The target was the D-alanyl-D-alanine carboxypeptidase/D-alanyl-D-alanine-endopeptidase of a Latescibacteria bacterium: MEALPIAGMDGTLKNRMKGTEAEGILRAKTGTLSGASCLSGFVYTQDGEPLVFSIMMNNYVGSSATARRAQDEIGAVLAGFSRK

The starting design was a 94-residue minibinder: QLKYGFSIKLINVFGEDRWFLIIEFKKPVNILIQVGKNKEKAIKYAPLADLIYEKLEKFGFEVDELDPKKKVKISPKPVSKEQLEELKKILEKN

In silico complex, binder last:
């Protein structure tokens, strides 16, 4: 039974996505896969539907912090999304 | 005039009733999102790609314009073994 970090609340995500719609909702693990910065987990949309996602970012220019910020913005988009 | 440069594919992975929205940019981002078990419901998630593109553009990631008509395509698309294993772990928590 593995617990995934929660956006803005604990683990590797403690300081990520704070103040966004993903805070307290998105659960994911971070990691490096084949040299890529990855964020993989799940999140509930505004409609309450769970999305399972994997965001893999490689060949980026700049720091890994830029990759993490982009992942965080995508996480917020997922949490704020509505299918209507 | 700026058109989004990406393609959207809706695929069935693992041979199950699980549909994934794959958003492919030329480089460097590869995003895989499971959007449901029903194809008709999953198609309603296609606008998510536009929202994600807008966020990535603000970070200066370059994407080529691929098709101004953003179409959902159904195709088998290989994903990395590592990405699949991560998804399998997450699905165990479902």
């Amino acid at each position: 039974m593995e617990a995934l970090p929660i956006a803005g609340m604990d683990g590797t995500l403690k300081n990520r996505m704070k103040g966004t719609e993903a805070e307290g909702i998105l659960r994911a693990k971070t990691g490096t896969l084949s040299g890529a910065s990855c964020l993989s987990g799940f999140v509930y949309t505004q409609d309450g539907e769970p999305l399972v996602f994997s965001i893999m970012m490689n060949n980026y220019v700049g720091s890994s912090a830029t990759a993490r910020r982009a992942q965080d913005e995508i996480g917020a988009v997922l949490a704020g999304f509505s299918r209507k | 005039q700026l058109k989004y440069g990406f393609s959207i594919k809706l695929i069935n992975v693992f041979g199950e009733d699980r549909w994934f929205l794959i958003i492919e940019f030329k480089k460097p981002v590869n995003i895989l999102i499971q959007v449901g078990k029903n194809k008709e419901k999953a198609i309603k998630y296609a606008p998510l790609a536009d929202l994600i593109y807008e966020k990535l553009e603000k970070f200066g990631f370059e994407v080529d314009e691929l098709d101004p008509k953003k179409k959902v395509k159904i195709s088998p698309k290989p994903v990395s073994k590592e990405q699949l294993e991560e998804l399998k772990k997450i699905l165990e928590k479902n």

The site centered on a target strand and the loop following it, from Val52 to Asn58, with which the binder's third strand paired through backbone hydrogen bonds. The binder's first helix lay along a target helix bearing Glu73, Ile74, Val77 and Leu78, and reached the target's loop residues Phe81 and Arg83. Its second helix covered the target's sheet around Lys29, Val52 and Ser54. All structures and binding outcomes described here were computed predictions, not measurements.

## Candidate 1

Val29Ser + Ile33Met + Gln83Lys was predicted to weaken binding relative to the starting design. Binder Val29 and Ile33 had rested against target Met57 and Leu51, respectively, while binder Gln83 had hydrogen-bonded to target Ser54. The variant could not be placed reliably on the target, and the loss could not be assigned to any one mutation.

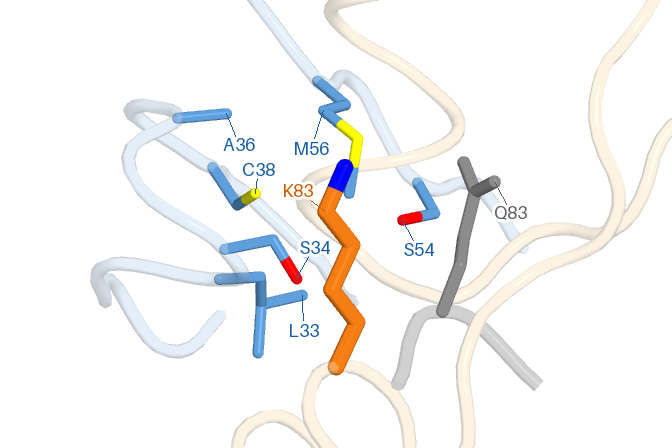
Gln83Lys overlaid on the earlier pose, with the old side chain in gray, the new one in orange and target residues, including Leu33, Ser54 and Met56, in blue. Throughout, dashed lines are the polar contacts of just the one model drawn; the description keeps to bonds found in a majority of the models.

## Candidate 2

Pro28Thr produced a large predicted gain and became the running best. In the binder's third strand, threonine kept the backbone hydrogen bond to target Asn58 but gave up proline's packing against target Asn58, Asn59 and Tyr60. Elsewhere, binder Pro47 met target Phe81, and binder Lys58 formed a salt bridge with target Glu73. Threonine suits a strand better than proline does, so improved backbone geometry may have outweighed the lost packing.

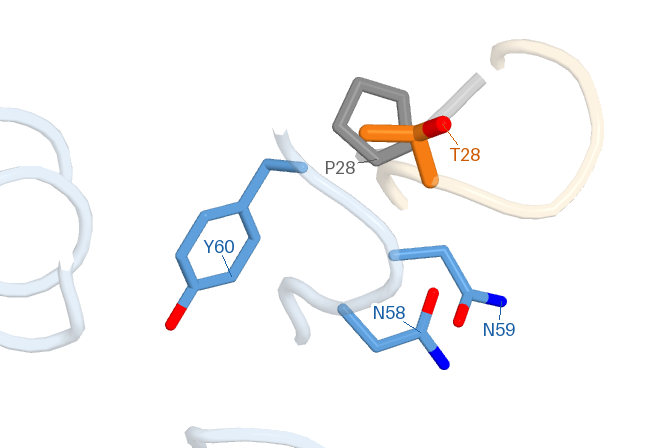
Pro28Thr beside target Asn58, Asn59 and Tyr60.

## Candidate 3

Ile33Asn was computed to be strongly unfavorable. The isoleucine had extended from the pairing strand onto target Leu51 and Phe53, and no dependable binding arrangement emerged without it. A polar amide was probably a poor match for this hydrophobic patch.

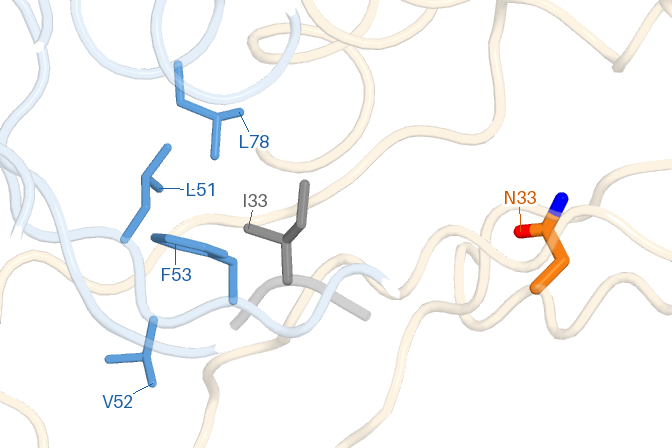
Ile33Asn overlaid on the earlier pose, near target Leu51, Phe53 and Leu78.

## Candidate 4

Lys41Met, in the first helix, brought a predicted loss. Methionine still touched target Arg83 and removed a close pairing of positive charges, which might have been expected to help. However, binder Glu82 lost its hydrogen bond to target Ser34, and binder Glu86 its packing against target Lys29. The local contacts did not explain the result.

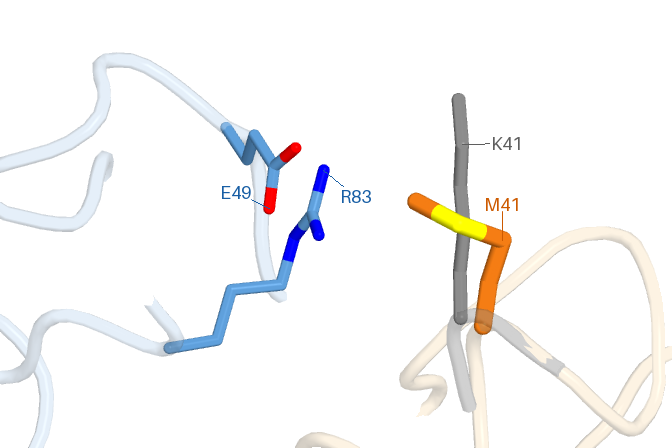
Lys41Met with target Glu49 and Arg83.

## Candidate 5

Leu32Glu + Tyr45Val + Phe59Ile was predicted to weaken binding greatly. Binder Leu32 had paired with target Ser54 through the backbone. In the first helix, the tyrosine had contacted target Glu49, Leu51, Phe81 and Arg83, and the phenylalanine had covered target Thr66, Arg69, Ala70 and Glu73. Removing both rings while adding a charge to the strand left the binder's placement uncertain, with no single cause identifiable.

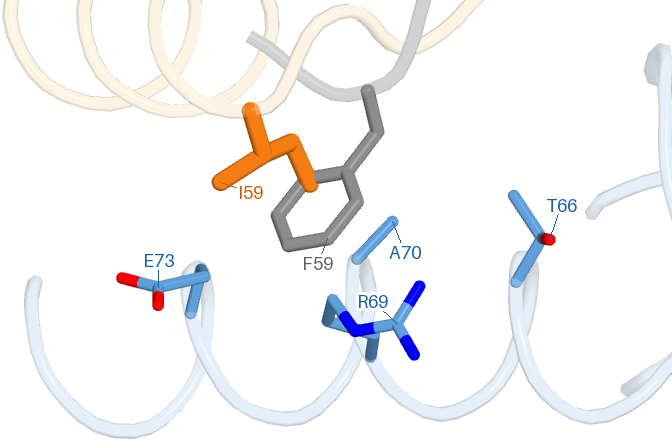
Phe59Ile with target Thr66, Arg69, Ala70 and Glu73.

## Candidate 6

A large predicted loss followed Leu48Phe + Ile52Gln + Lys93Gln. The leucine had lain against target Leu78 and Phe81, the isoleucine against target Ile74, and the lysine against target Met1. No trustworthy complex was obtained. Added bulk and polarity on the first helix's hydrophobic face were plausible causes, although neither was isolated.

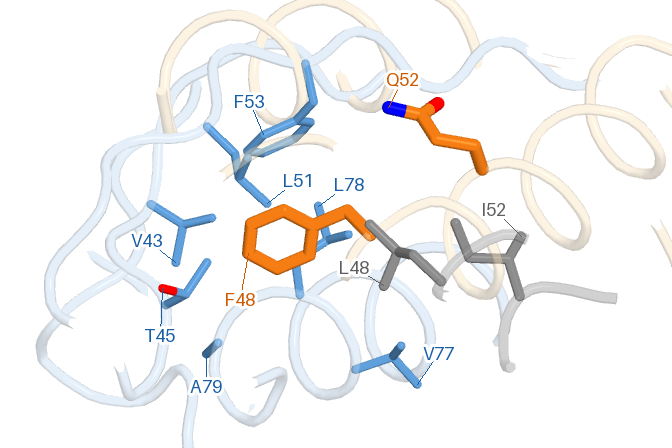
Leu48Phe and Ile52Gln overlaid on the earlier pose, near target Phe53, Val77 and Leu78.

## Candidate 7

Tyr45Thr left predicted binding about the same and was not retained. Threonine only grazed target Phe81 and Arg83, losing the tyrosine's hydrogen bond to target Glu49 and its packing against target Leu51. Binder Ile31 meanwhile gained contact with target Ile74. Despite its broad footprint, the aromatic ring appeared dispensable.

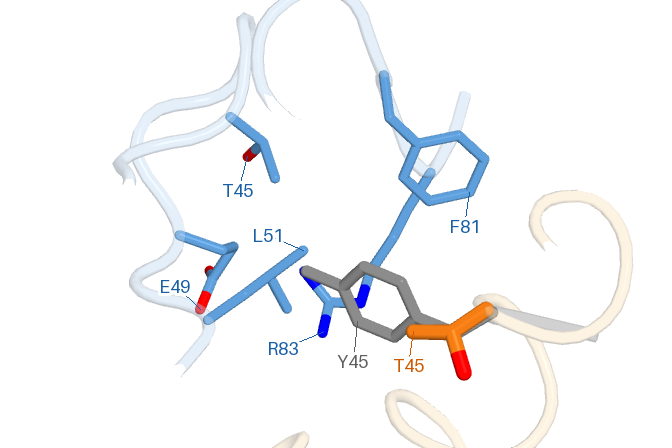
Tyr45Thr among target Glu49, Leu51, Phe81 and Arg83.

## Candidate 8

Gln83Tyr was computed to be roughly neutral, so the running best stood. From the second helix, glutamine had hydrogen-bonded to target Ser54 and contacted target Leu33 and Met56, whereas tyrosine kept only the methionine contact. Either those hydrogen bonds contributed little, or the ring's packing made up for them.

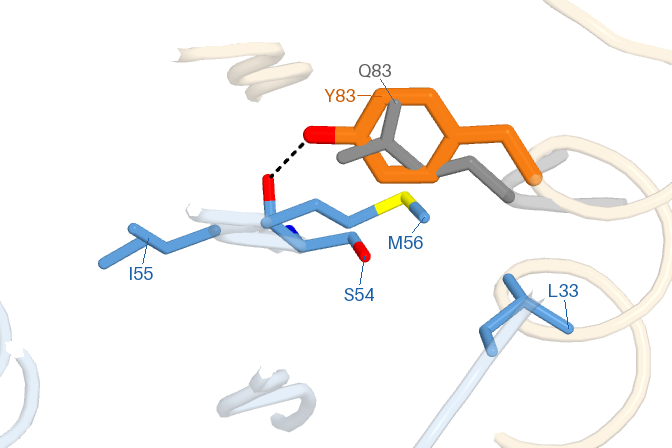
Gln83Tyr with target Leu33, Ser54 and Met56.

## Candidate 9

Lys27Ser gave no appreciable predicted change and was set aside. The lysine, in the loop before the pairing strand, had only brushed target Asn58, and serine added a hydrogen bond to that residue involving the backbone. Such a bond may do little more than replace one with water.

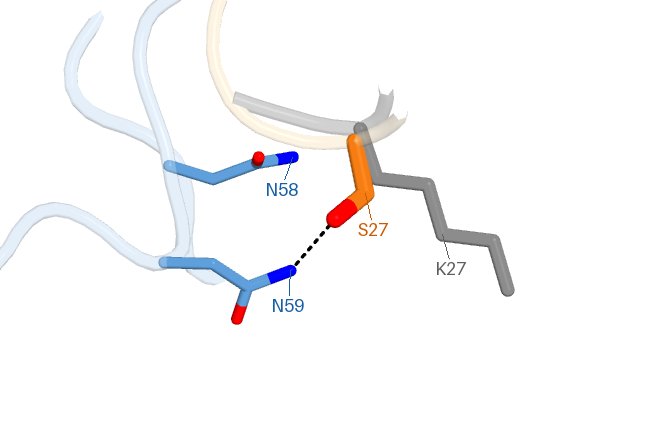
Lys27Ser beside target Asn58 and Asn59.

## Candidate 10

With Leu32Met + Ile52Val + Lys93Gly, predicted binding was essentially unchanged, and the running best remained. Binder Met32 preserved the backbone pairing with target Ser54, binder Val52 still reached target Ile74, and binder Gly93 largely withdrew from target Met1. The hydrophobic replacements were probably tolerated because they conserved the existing interactions.

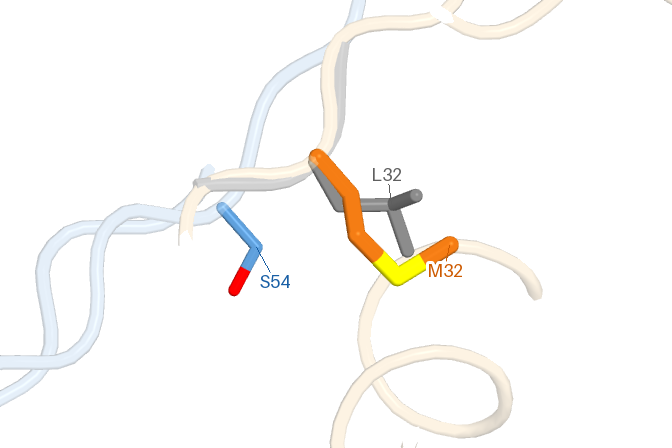
Leu32Met opposite target Ser54.

## Candidate 11

Leu48Gln + Lys55Arg + Gln83Asn was computed to be highly unfavorable. Binder Arg55 maintained the salt bridge to target Glu73, while binder Asn83 lost the hydrogen bonds to target Ser54. Binder Gln48 gave up target Leu78 and bonded to the backbone of target Ser82, as binder Pro47 and Leu51 lost contact with target Phe81. Because Gln83Tyr had shed the same hydrogen bonds without penalty, polarity at position 48 was the likelier cause, though an unproven one.

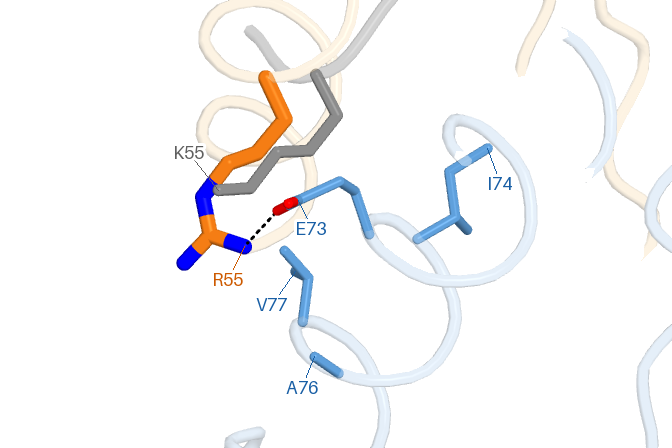
Lys55Arg with target Glu73, Ile74 and Val77.

## Candidate 12

Val29Leu + Ile33Ala + Leu51Ile led to a large predicted loss. The valine had made only marginal contact, the isoleucine had covered target Leu51 and Phe53, and the leucine had met target Val77 and Phe81. The variant's position on the target was unresolved. Lost packing at binder position 33 would fit the Ile33Asn result, but the accompanying mutations could also have contributed.

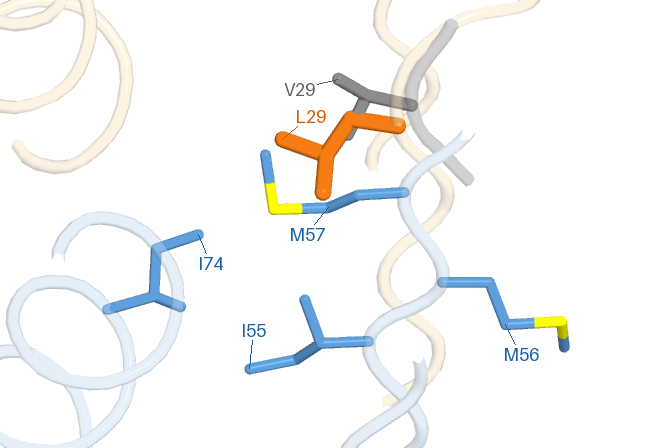
Val29Leu near target Ile55, Met56, Met57 and Ile74.

## Candidate 13

Thr28Pro + Lys44Glu + Pro47Ser was predicted to weaken binding substantially. Binder Glu44 turned a like-charge pairing with target Arg83 into a salt bridge, but binder Ser47 scarcely reached target Phe81. Binder Pro28 again packed against target Asn58 and Asn59. Since this reversed the earlier large gain, the restored proline was a likely contributor, and any benefit from the salt bridge was obscured.

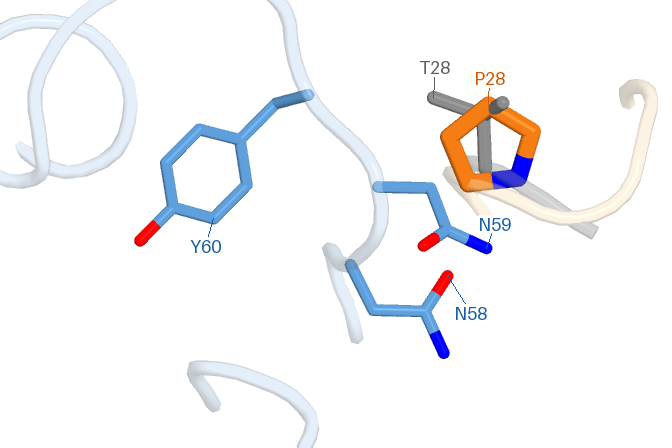
Thr28Pro beside target Asn58, Asn59 and Tyr60.

## Candidate 14

Ile52Trp alone caused a large predicted loss. Where isoleucine had touched target Ile74, tryptophan also hydrogen-bonded to that residue's backbone and spread onto target Val77 and Leu78. Yet binder Pro47, Lys58 and Glu82 lost their packing against target Phe81, Glu73 and Leu33, respectively. The bulky ring may have wedged between the helices, gaining local contact at the expense of the wider fit.

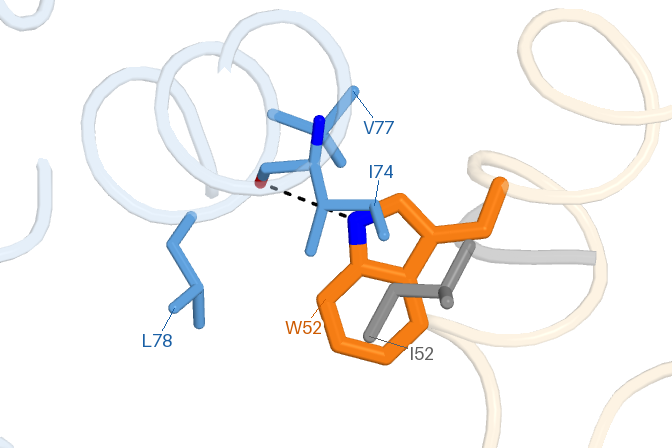
Ile52Trp against target Ile74, Val77 and Leu78.

## Candidate 15

Val63Ala + Glu82Lys + Leu87Ile was predicted to strengthen binding, and all three mutations entered the running best. In the second helix, binder Ile87 kept the contacts with target Val52 and Phe53 and added target Ser54. Binder Lys82, despite its reversed charge, still touched target Leu33 and hydrogen-bonded to target Ser34. Binder loop position 63 had no persistent target contact before or after. Better packing on the sheet was possible, but a similar contact had appeared in candidates that did not improve, leaving the source of the gain uncertain.

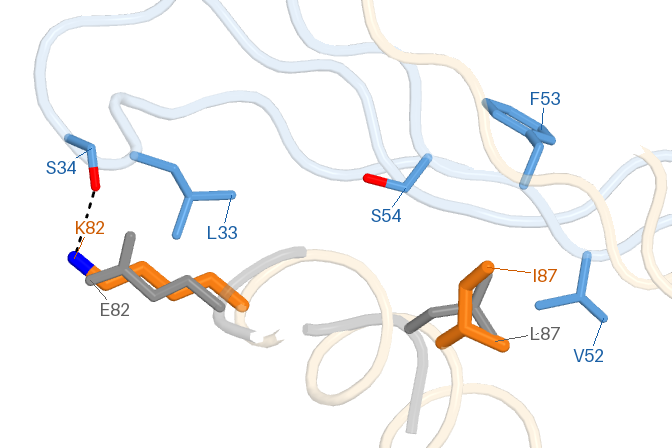
Leu87Ile and Glu82Lys with target Leu33, Ser34, Val52, Phe53 and Ser54.

## Candidate 16

Against the updated running best, Tyr45Asp was computed to be strongly unfavorable. Aspartate still touched target Phe81 and formed a salt bridge with target Arg83, but lost target Thr45, Glu49 and Leu51. Binder Val35 and Lys41 also parted from target Leu51 and Arg83, respectively. As threonine had been tolerated here, the likelier problem was a negative charge near hydrophobic residues and target Glu49, rather than the missing ring.

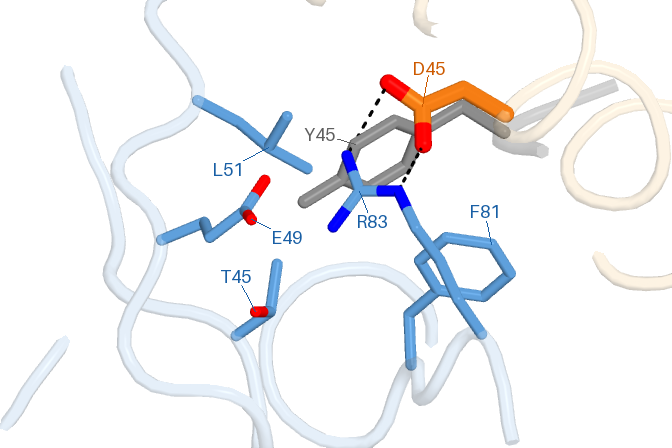
Tyr45Asp among target Thr45, Glu49, Leu51, Phe81 and Arg83.

## The resulting design

The best design overall carried Pro28Thr + Val63Ala + Glu82Lys + Leu87Ile, a large predicted gain over the start: QLKYGFSIKLINVFGEDRWFLIIEFKKTVNILIQVGKNKEKAIKYAPLADLIYEKLEKFGFEADELDPKKKVKISPKPVSKKQLEEIKKILEKN

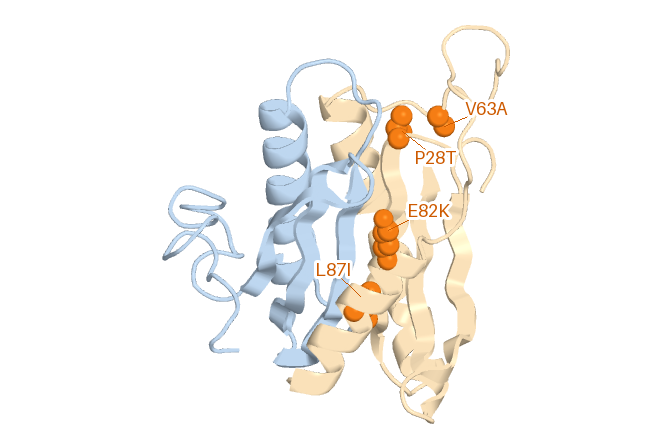
The final complex, with the target in pale blue, the binder in pale orange and side chains that differ from the start as orange spheres.

The predictions favored a binder strand, spanning positions 28 to 34, that paired with the target backbone from Asn58 to Val52. Threonine was preferred to proline at binder position 28. Isoleucine suited position 33, over target Leu51 and Phe53, and every candidate that replaced it fared worse.

Along the first helix, the favored designs presented medium-sized aliphatic side chains at positions 48, 51 and 52 to target Ile74, Val77, Leu78 and Phe81. They also retained binder Lys55 and Phe59 beside target Glu73, although neither was tested alone. On the second helix, binder Ile87, Ile90 and Leu91 covered the sheet around target Val52, with Ile87 supported only as a package with Ala63 and Lys82. Binder position 45 accepted tyrosine or threonine, and position 83 glutamine or tyrosine.

The predictions argued against asparagine at binder position 33, methionine at 41, aspartate at 45 and tryptophan at 52, and less directly against polar residues at 48 and 52. An added hydrogen bond or salt bridge was no guarantee of a predicted gain, and preserving the strand pairing and the hydrophobic fit around it appeared to matter more.